Side-chain swaps in a minibinder against a Gemmatimonadota NlpC/P60 protein

The target is an NlpC/P60 domain-containing protein from Gemmatimonadota, possibly one domain of it.

Target sequence: MWGGTQDNGFDCSGLIQYAYGQHGIRLPRMSRDQAHAGAEVTPVADALRPGDILLFSARPGAGVTHVGLYVGELKFIHSSNRGVKLSRLDPADPEGAYWLDRWVGARRVIP

Starting binder sequence: MSKKKKKRKKLLKSIFSFFFDLLEKTIVIAENSGSGSRESIEASEELYNEFLDAYKKFERALN

In silico complex, binder last:
């Protein structure tokens, strides 16, 4: 289920909030609010740095409904309805095309 | 500048280590419980290895 509550003890934005919160970087609880945290990063691969928060939208007009942590090499980690997983932003990969189609923004919260 | 860059990389290393441990725990739980399919467990292990490789490359860049 896209952007919904997860059975793994963390939803997408809660996982990001917890991880950064342990290091003194306080983020909002909800993904739609995390969409405004830190500094804006243009959502293109060349602009990304490890640690950037990726922002996804389930459909046009829905706003930000899912978030993940960019880890470099066109990969990000996130909490999905199947647990914590590593996914790709590579258009040559079918799952990568899915996430690229929904990618709407990125935020940089490490100074 | 070198100090600030090193501090940021140390922070990222700690954050990535947290996600690494969490992903590893997910794989261990699936193996011990027998609740995941073999295909699901193997896919999780492959993703774990991909993340470990990316993390090692990031860590080398710190040195």

All structures and binding outcomes here are computed from models of the interface, not measured.

Candidate 1. The swap L47D falls in the binder's second helix, where L47 has no assignable contacts because the starting design cannot be docked reliably. The candidate is a better predicted binder and becomes the template, the design on which further swaps are made. D47 lies against target strand residue L86 and hydrogen bonds to its backbone. A carboxylate can accept a bond that leucine's side chain cannot, which probably helps fix the binder in place.

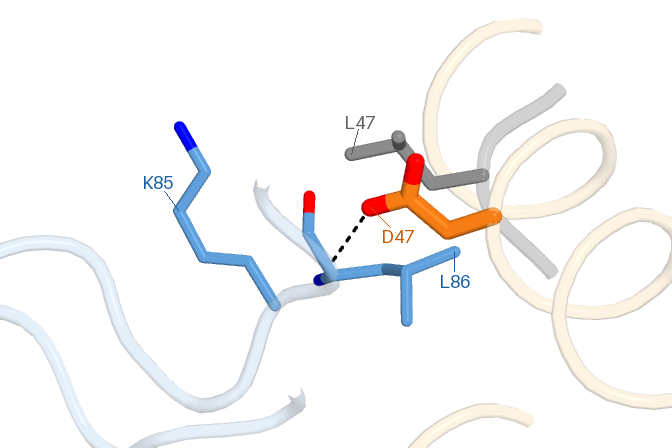
L47D beside target K85 and L86, with the old side chain gray, the new one orange and target residues blue. Dashes in these pictures mark polar contacts in a single prediction; a bond that most other predictions lack is treated as absent in the text.

Candidate 2. F16W + A54S alters both helices. F16, in the first, rests on target P50, L69 and V71, while A54 touches target E73. The predicted effect is negative, and the template stays. The model no longer settles on a binding position. Tryptophan may be too bulky for this nonpolar patch, although the serine could also be responsible.

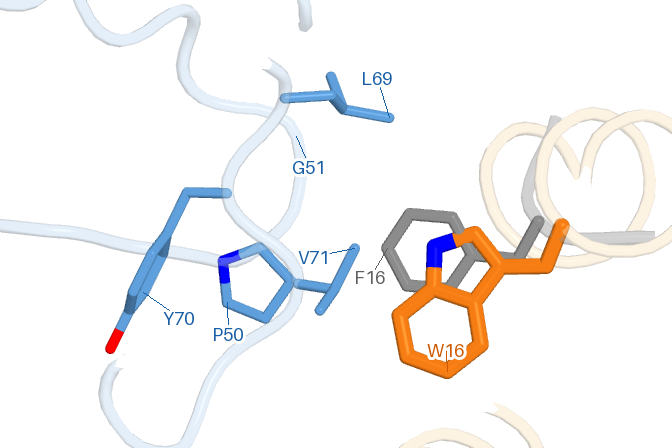
F16W with target P50, G51, L69, Y70 and V71.

Candidate 3. In L23F + S40E, the first-helix leucine contacts target I77 and V84, and the second-helix serine has no consistent partner. The pair is predicted to boost binding and is carried forward. F23 extends its contacts to target K85, E40 forms a salt bridge with target loop residue R82, and binder E50 now meets target L86. Broader coverage of the strands and the new charge pair are both plausible contributors.

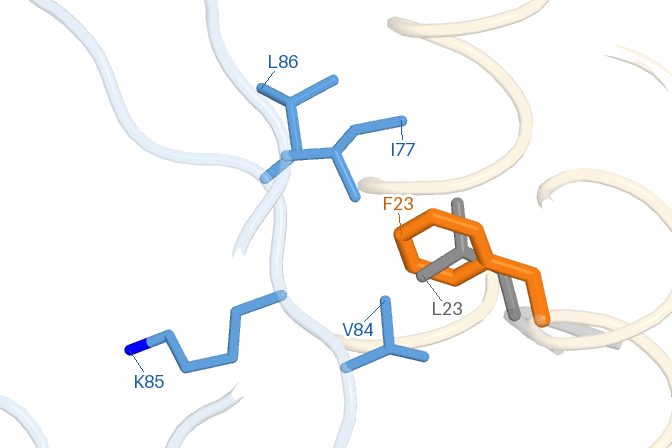
L23F with target I77, V84, K85 and L86.

Candidate 4. D47E lengthens the acid that lies against target L86 and bonds to its backbone. This is a poorer predicted binder, so D47 remains. E47 keeps the hydrogen bond but loses the packing. Binder R8, F16 and F23 also lose their respective contacts with target P111, P50 and I77. The extra methylene may shift the whole binder as it accommodates the same bond.

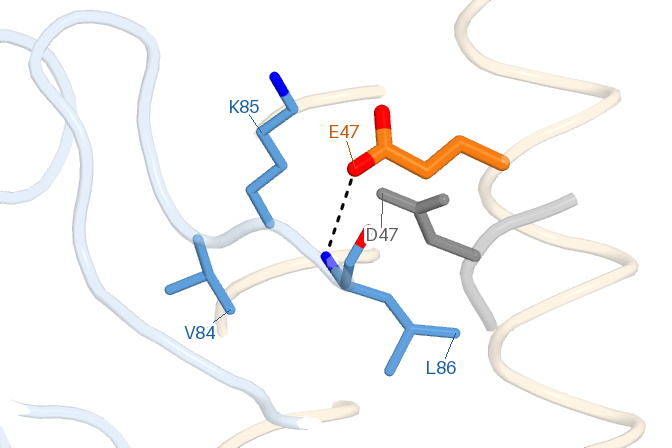
D47E with target V84, K85 and L86.

Candidate 5. F16M + F51M replaces rings that cover target P50, L69 and V71 (F16) and target V71 and I77 (F51, in the second helix). The swaps are predicted to diminish binding sharply and are dropped. M16 retains only V71, while M51 moves toward I77 and L86. Binder E50 gains a salt bridge with target K75, but D47 loses its hold on L86 and F23 leaves I77. Flexible methionines may brace this surface less well than flat rings.

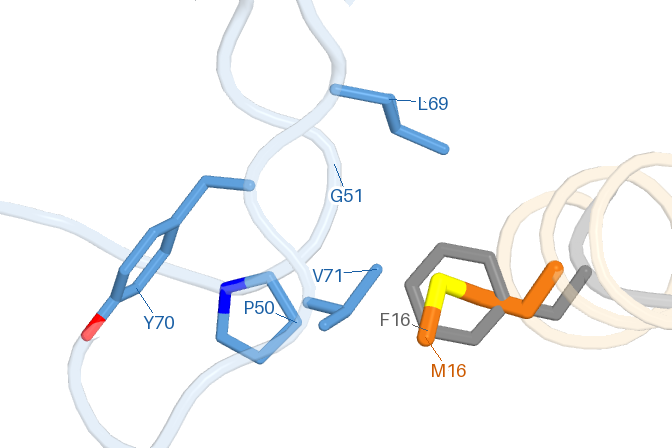
F16M with target P50, G51, L69, Y70 and V71.

Candidate 6. F18M + F58I changes F18, which lies on target helix residues L15, Y18 and A19, and F58, which meets target P50 from late in the second helix. The predicted effect is negative, and neither swap is kept. I58 still reaches P50, but M18 touches only target A19 and Q22. Binder S14 and T26 gain hydrogen bonds, while binder L11, F19 and E50 lose some packing. The new bonds apparently do not make up for the lost nonpolar contact.

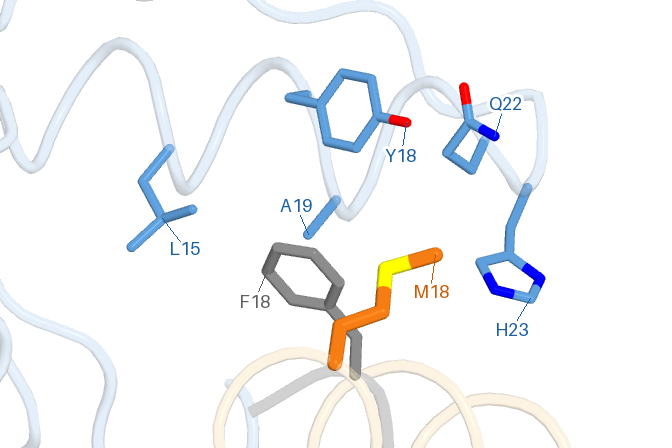
F18M with target L15, Y18, A19, Q22 and H23.

Candidate 7. F18I alone replaces the ring lying on target L15, Y18 and A19. It yields a poorer predicted binder, leaving the template unchanged. I18 contacts target Y18, A19 and Q22 but, like methionine, misses L15. Binder L22 also leaves target V84, and binder R8 loses its bond to target P111. The single swap suggests that phenylalanine's shape and reach matter beyond hydrophobicity alone.

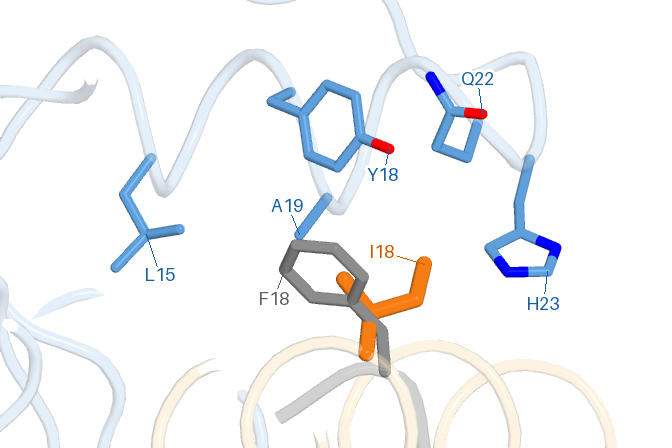
F18I with target L15, Y18, A19, Q22 and H23.

Candidate 8. F16I + E50Y removes the ring on target P50, L69 and V71, along with a second-helix glutamate that touches target K75 and L86 and pairs with target R88. The predicted effect is strongly negative, and the template is retained. No dependable complex emerges. Branched isoleucine may fit the patch badly, or tyrosine may crowd the neighboring strands.

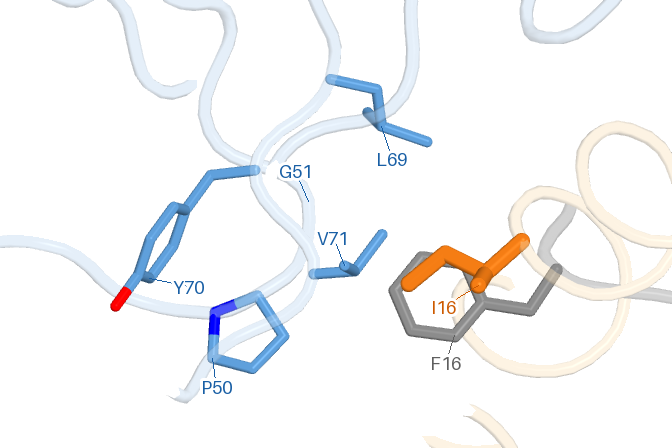
F16I with target P50, G51, L69, Y70 and V71.

Candidate 9. R8Q + F58W acts near both ends of the binder. R8 touches target I110 and bonds to the backbone of target P111, but sits near the positive target R49; F58 contacts target P50. The combination is predicted to boost binding and becomes the template. Q8 preserves both useful contacts without the like-charge pairing, and W58 stays on P50. Relief of repulsion is a likely reason, though the larger ring may contribute.

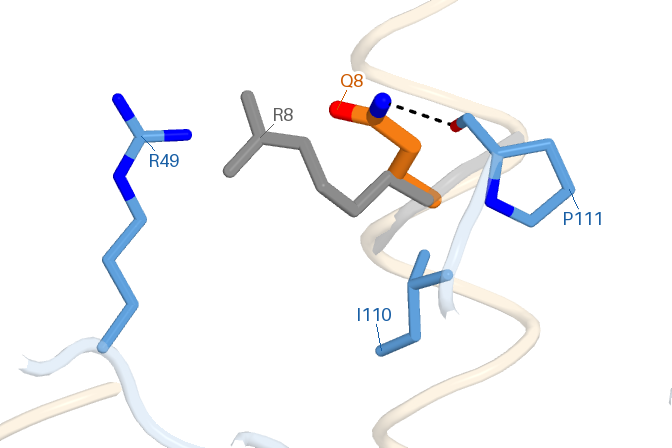
R8Q with target R49, I110 and P111.

Candidate 10. F18R + E50K puts positive charges in place of the ring on target L15, Y18 and A19 and the acid that contacts target L86 and R88. The result is a much poorer predicted binder and is set aside. Its placement on the target is uncertain. Arginine probably suits the largely nonpolar helix face badly, and lysine could repel R88.

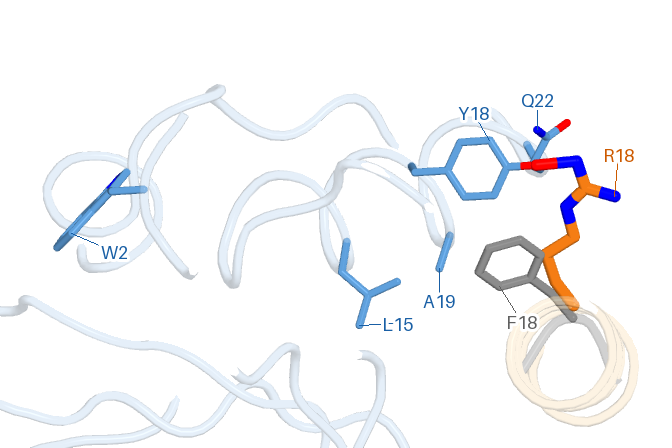
F18R with target W2, L15, Y18, A19 and Q22.

Candidate 11. F16T + D47V replaces the ring on target P50, L69 and V71 and the aspartate bonded to target L86. Together they are predicted to diminish binding greatly, so the template stands. The model finds no reliable docking. Threonine offers less nonpolar surface, valine's side chain cannot hydrogen bond, and both favor helices only weakly; any of these could matter.

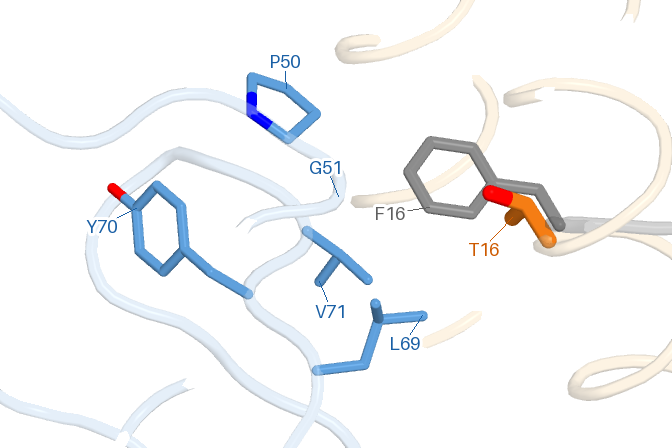
F16T with target P50, G51, L69, Y70 and V71.

Candidate 12. K25V + F51L combines a first-helix lysine that has no regular target contact with the ring on target V71 and I77. The predicted effect is strongly negative, and both swaps are discarded. V25 also stays clear of the target, while L51 keeps V71 and I77 and adds L86. As with M51, binder F23 leaves I77 and the D47 hydrogen bond disappears. This repetition suggests that F51 helps position its neighbors, although it is never swapped alone.

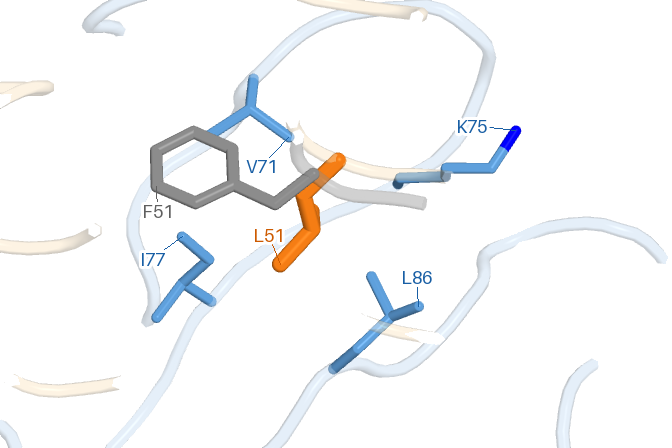
F51L with target V71, K75, I77 and L86.

Candidate 13. E40T + E50R removes the acids paired with target R82 and R88, respectively; E50 also touches target L86. This candidate is a far poorer predicted binder and is not adopted. No well-defined complex forms in the model. Threonine cannot keep the R82 salt bridge, and arginine brings bulk and positive charge toward R88, so either swap could account for the loss.

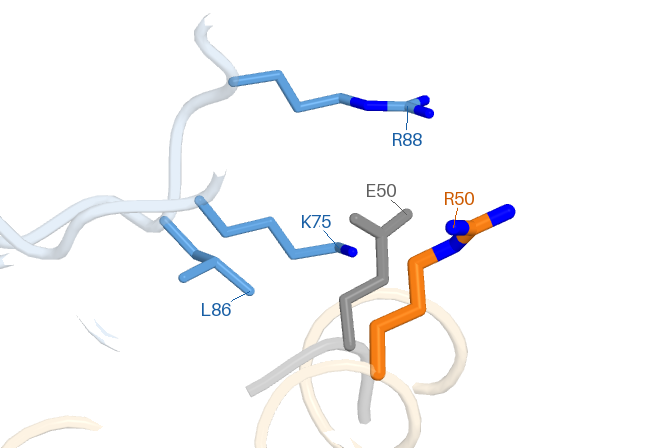
E50R with target K75, L86 and R88.

Candidate 14. D47I + W58F changes the aspartate bonded to target L86 and restores the original ring against target P50. The predicted effect is severely negative, and the template holds. The binder again lacks a settled position. Earlier templates dock with F58, which makes D47I the likelier cause: like leucine and valine, isoleucine has no side-chain acceptor for the L86 backbone.

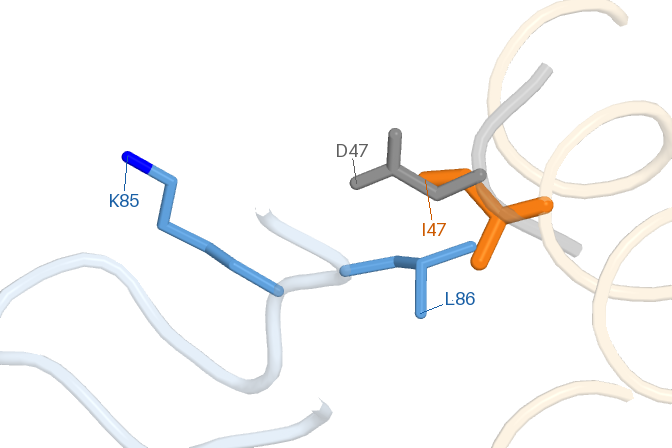
D47I with target K85 and L86.

Candidate 15. F16M + E40Y replaces the ring on target P50, L69 and V71 and the acid paired with target R82. It is predicted to diminish binding markedly and goes no further. No binding arrangement is convincing. M16 still docks in candidate 5, so losing the R82 salt bridge may add to the damage, but the other differences between these candidates leave that uncertain.

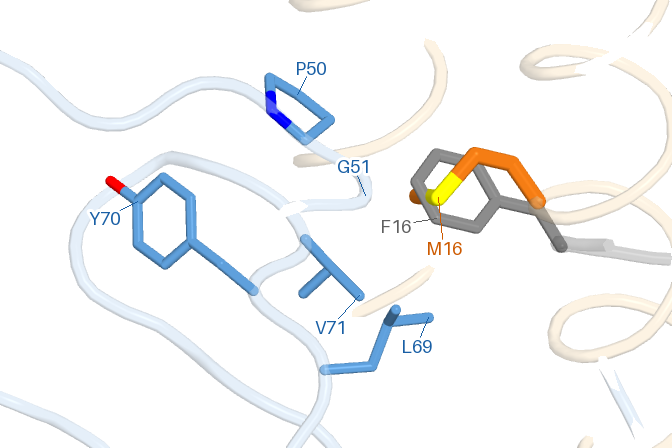
F16M with target P50, G51, L69, Y70 and V71.

Candidate 16. L22E + E50G alters a first-helix leucine on target L15 and V84 and the glutamate that touches target L86 and pairs with target R88. The candidate is a better predicted binder and takes over as the template. E22 keeps contact with V84, the G50 backbone hydrogen bonds to target K75, and binder A54 now reaches target V71. The R88 salt bridge is therefore dispensable in this combination. Glycine may let the helix approach more closely than tyrosine, lysine or arginine would, though E22 may share the credit.

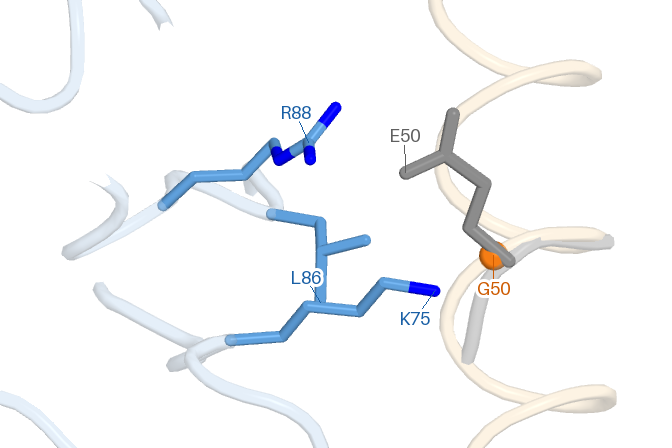
E50G with target K75, L86 and R88.

Candidate 17. Y48F + A54I lies within the second helix, where Y48 has no lasting target contact and A54 touches target V71 and E73. The predicted effect is positive, and both swaps enter the template. F48 remains off the interface, while I54 adds target K75. Binder F16 gives up target P50 and L69, binder K57 loses packing on E73, and binder D53 comes near that same acid. Fuller packing by isoleucine may outweigh these costs, although an indirect effect of F48 is possible.

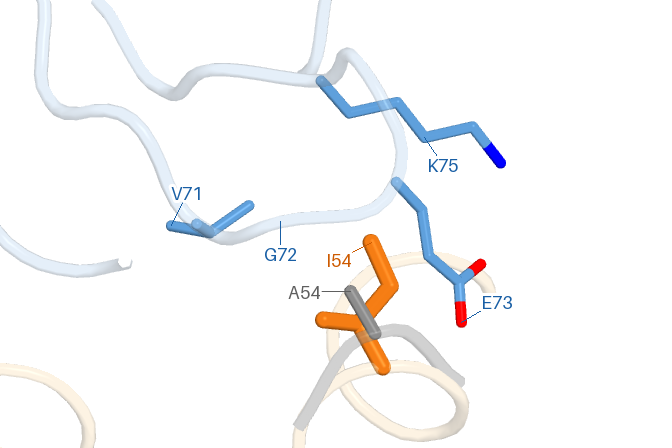
A54I with target V71, G72, E73 and K75.

Candidate 18. K9A + S17T changes first-helix residues that make no persistent contact with the target. The product is a much poorer predicted binder, and the template is kept. The complex can no longer be modelled with confidence, a result the contacts do not explain.

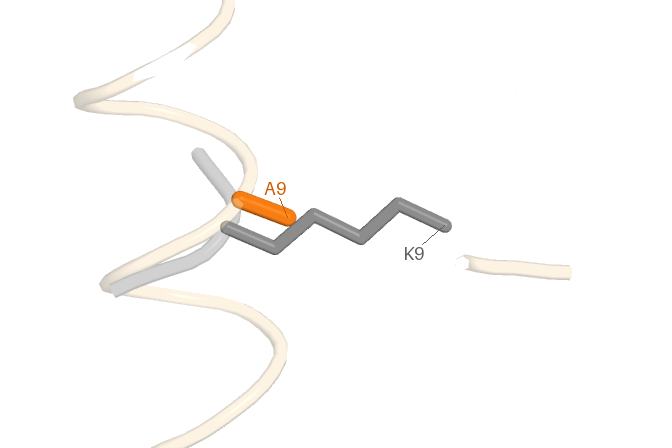
K9A, with no target residue near enough to be drawn.

Candidate 19. S14G + G36I changes a first-helix serine resting on target H23 and a glycine in the binder's loop that has no regular partner. The predicted effect is about neutral, so the template stays. G14 only grazes H23, while I36 meets target R82 and binder I15 gains target L69. The lost and added contacts may roughly cancel.

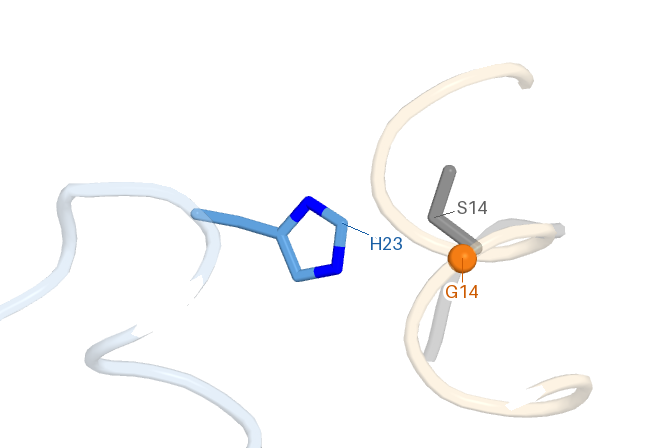
S14G with target H23.

The best design overall is candidate 17, a far better predicted binder than the start, with a confidently modelled interface. It carries R8Q + L22E + L23F + S40E + L47D + Y48F + E50G + A54I + F58W.

Final binder sequence: MSKKKKKQKKLLKSIFSFFFDEFEKTIVIAENSGSGSREEIEASEEDFNGFLDIYKKWERALN

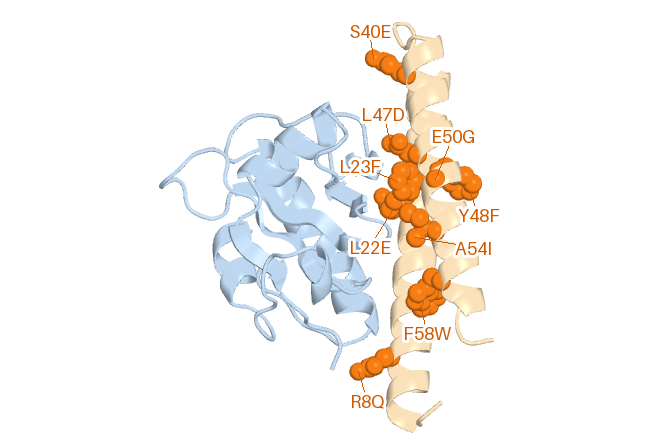
The final complex, with the target pale blue, the binder pale orange and side chains that differ from the start as orange spheres.

The predictions favor a nonpolar, aromatic-rich binder face. Binder F18 covers target helix residues L15, Y18 and A19, supported by binder I15 and F19. Binder F16, F23, F51 and I54 cover the target strands around V71, K75, I77 and V84 to L86, while binder L11 and L12 meet target I110. Phenylalanine is preferred to every alternative tried at binder positions 16, 18 and 51, though only position 18 is tested alone.

Around that face, they favor a short acid at binder position 47 to bond to the target L86 backbone, glutamate at 40 for target R82, and neutral glutamine at 8 to bond to target P111 without repelling R49. Glycine at 50 and isoleucine at 54 also belong to favored combinations. The predictions argue against a longer acid or an aliphatic side chain at 47, bulky or positive residues at 50, and assuming that positions without target contacts, such as 9 and 17, are free to change.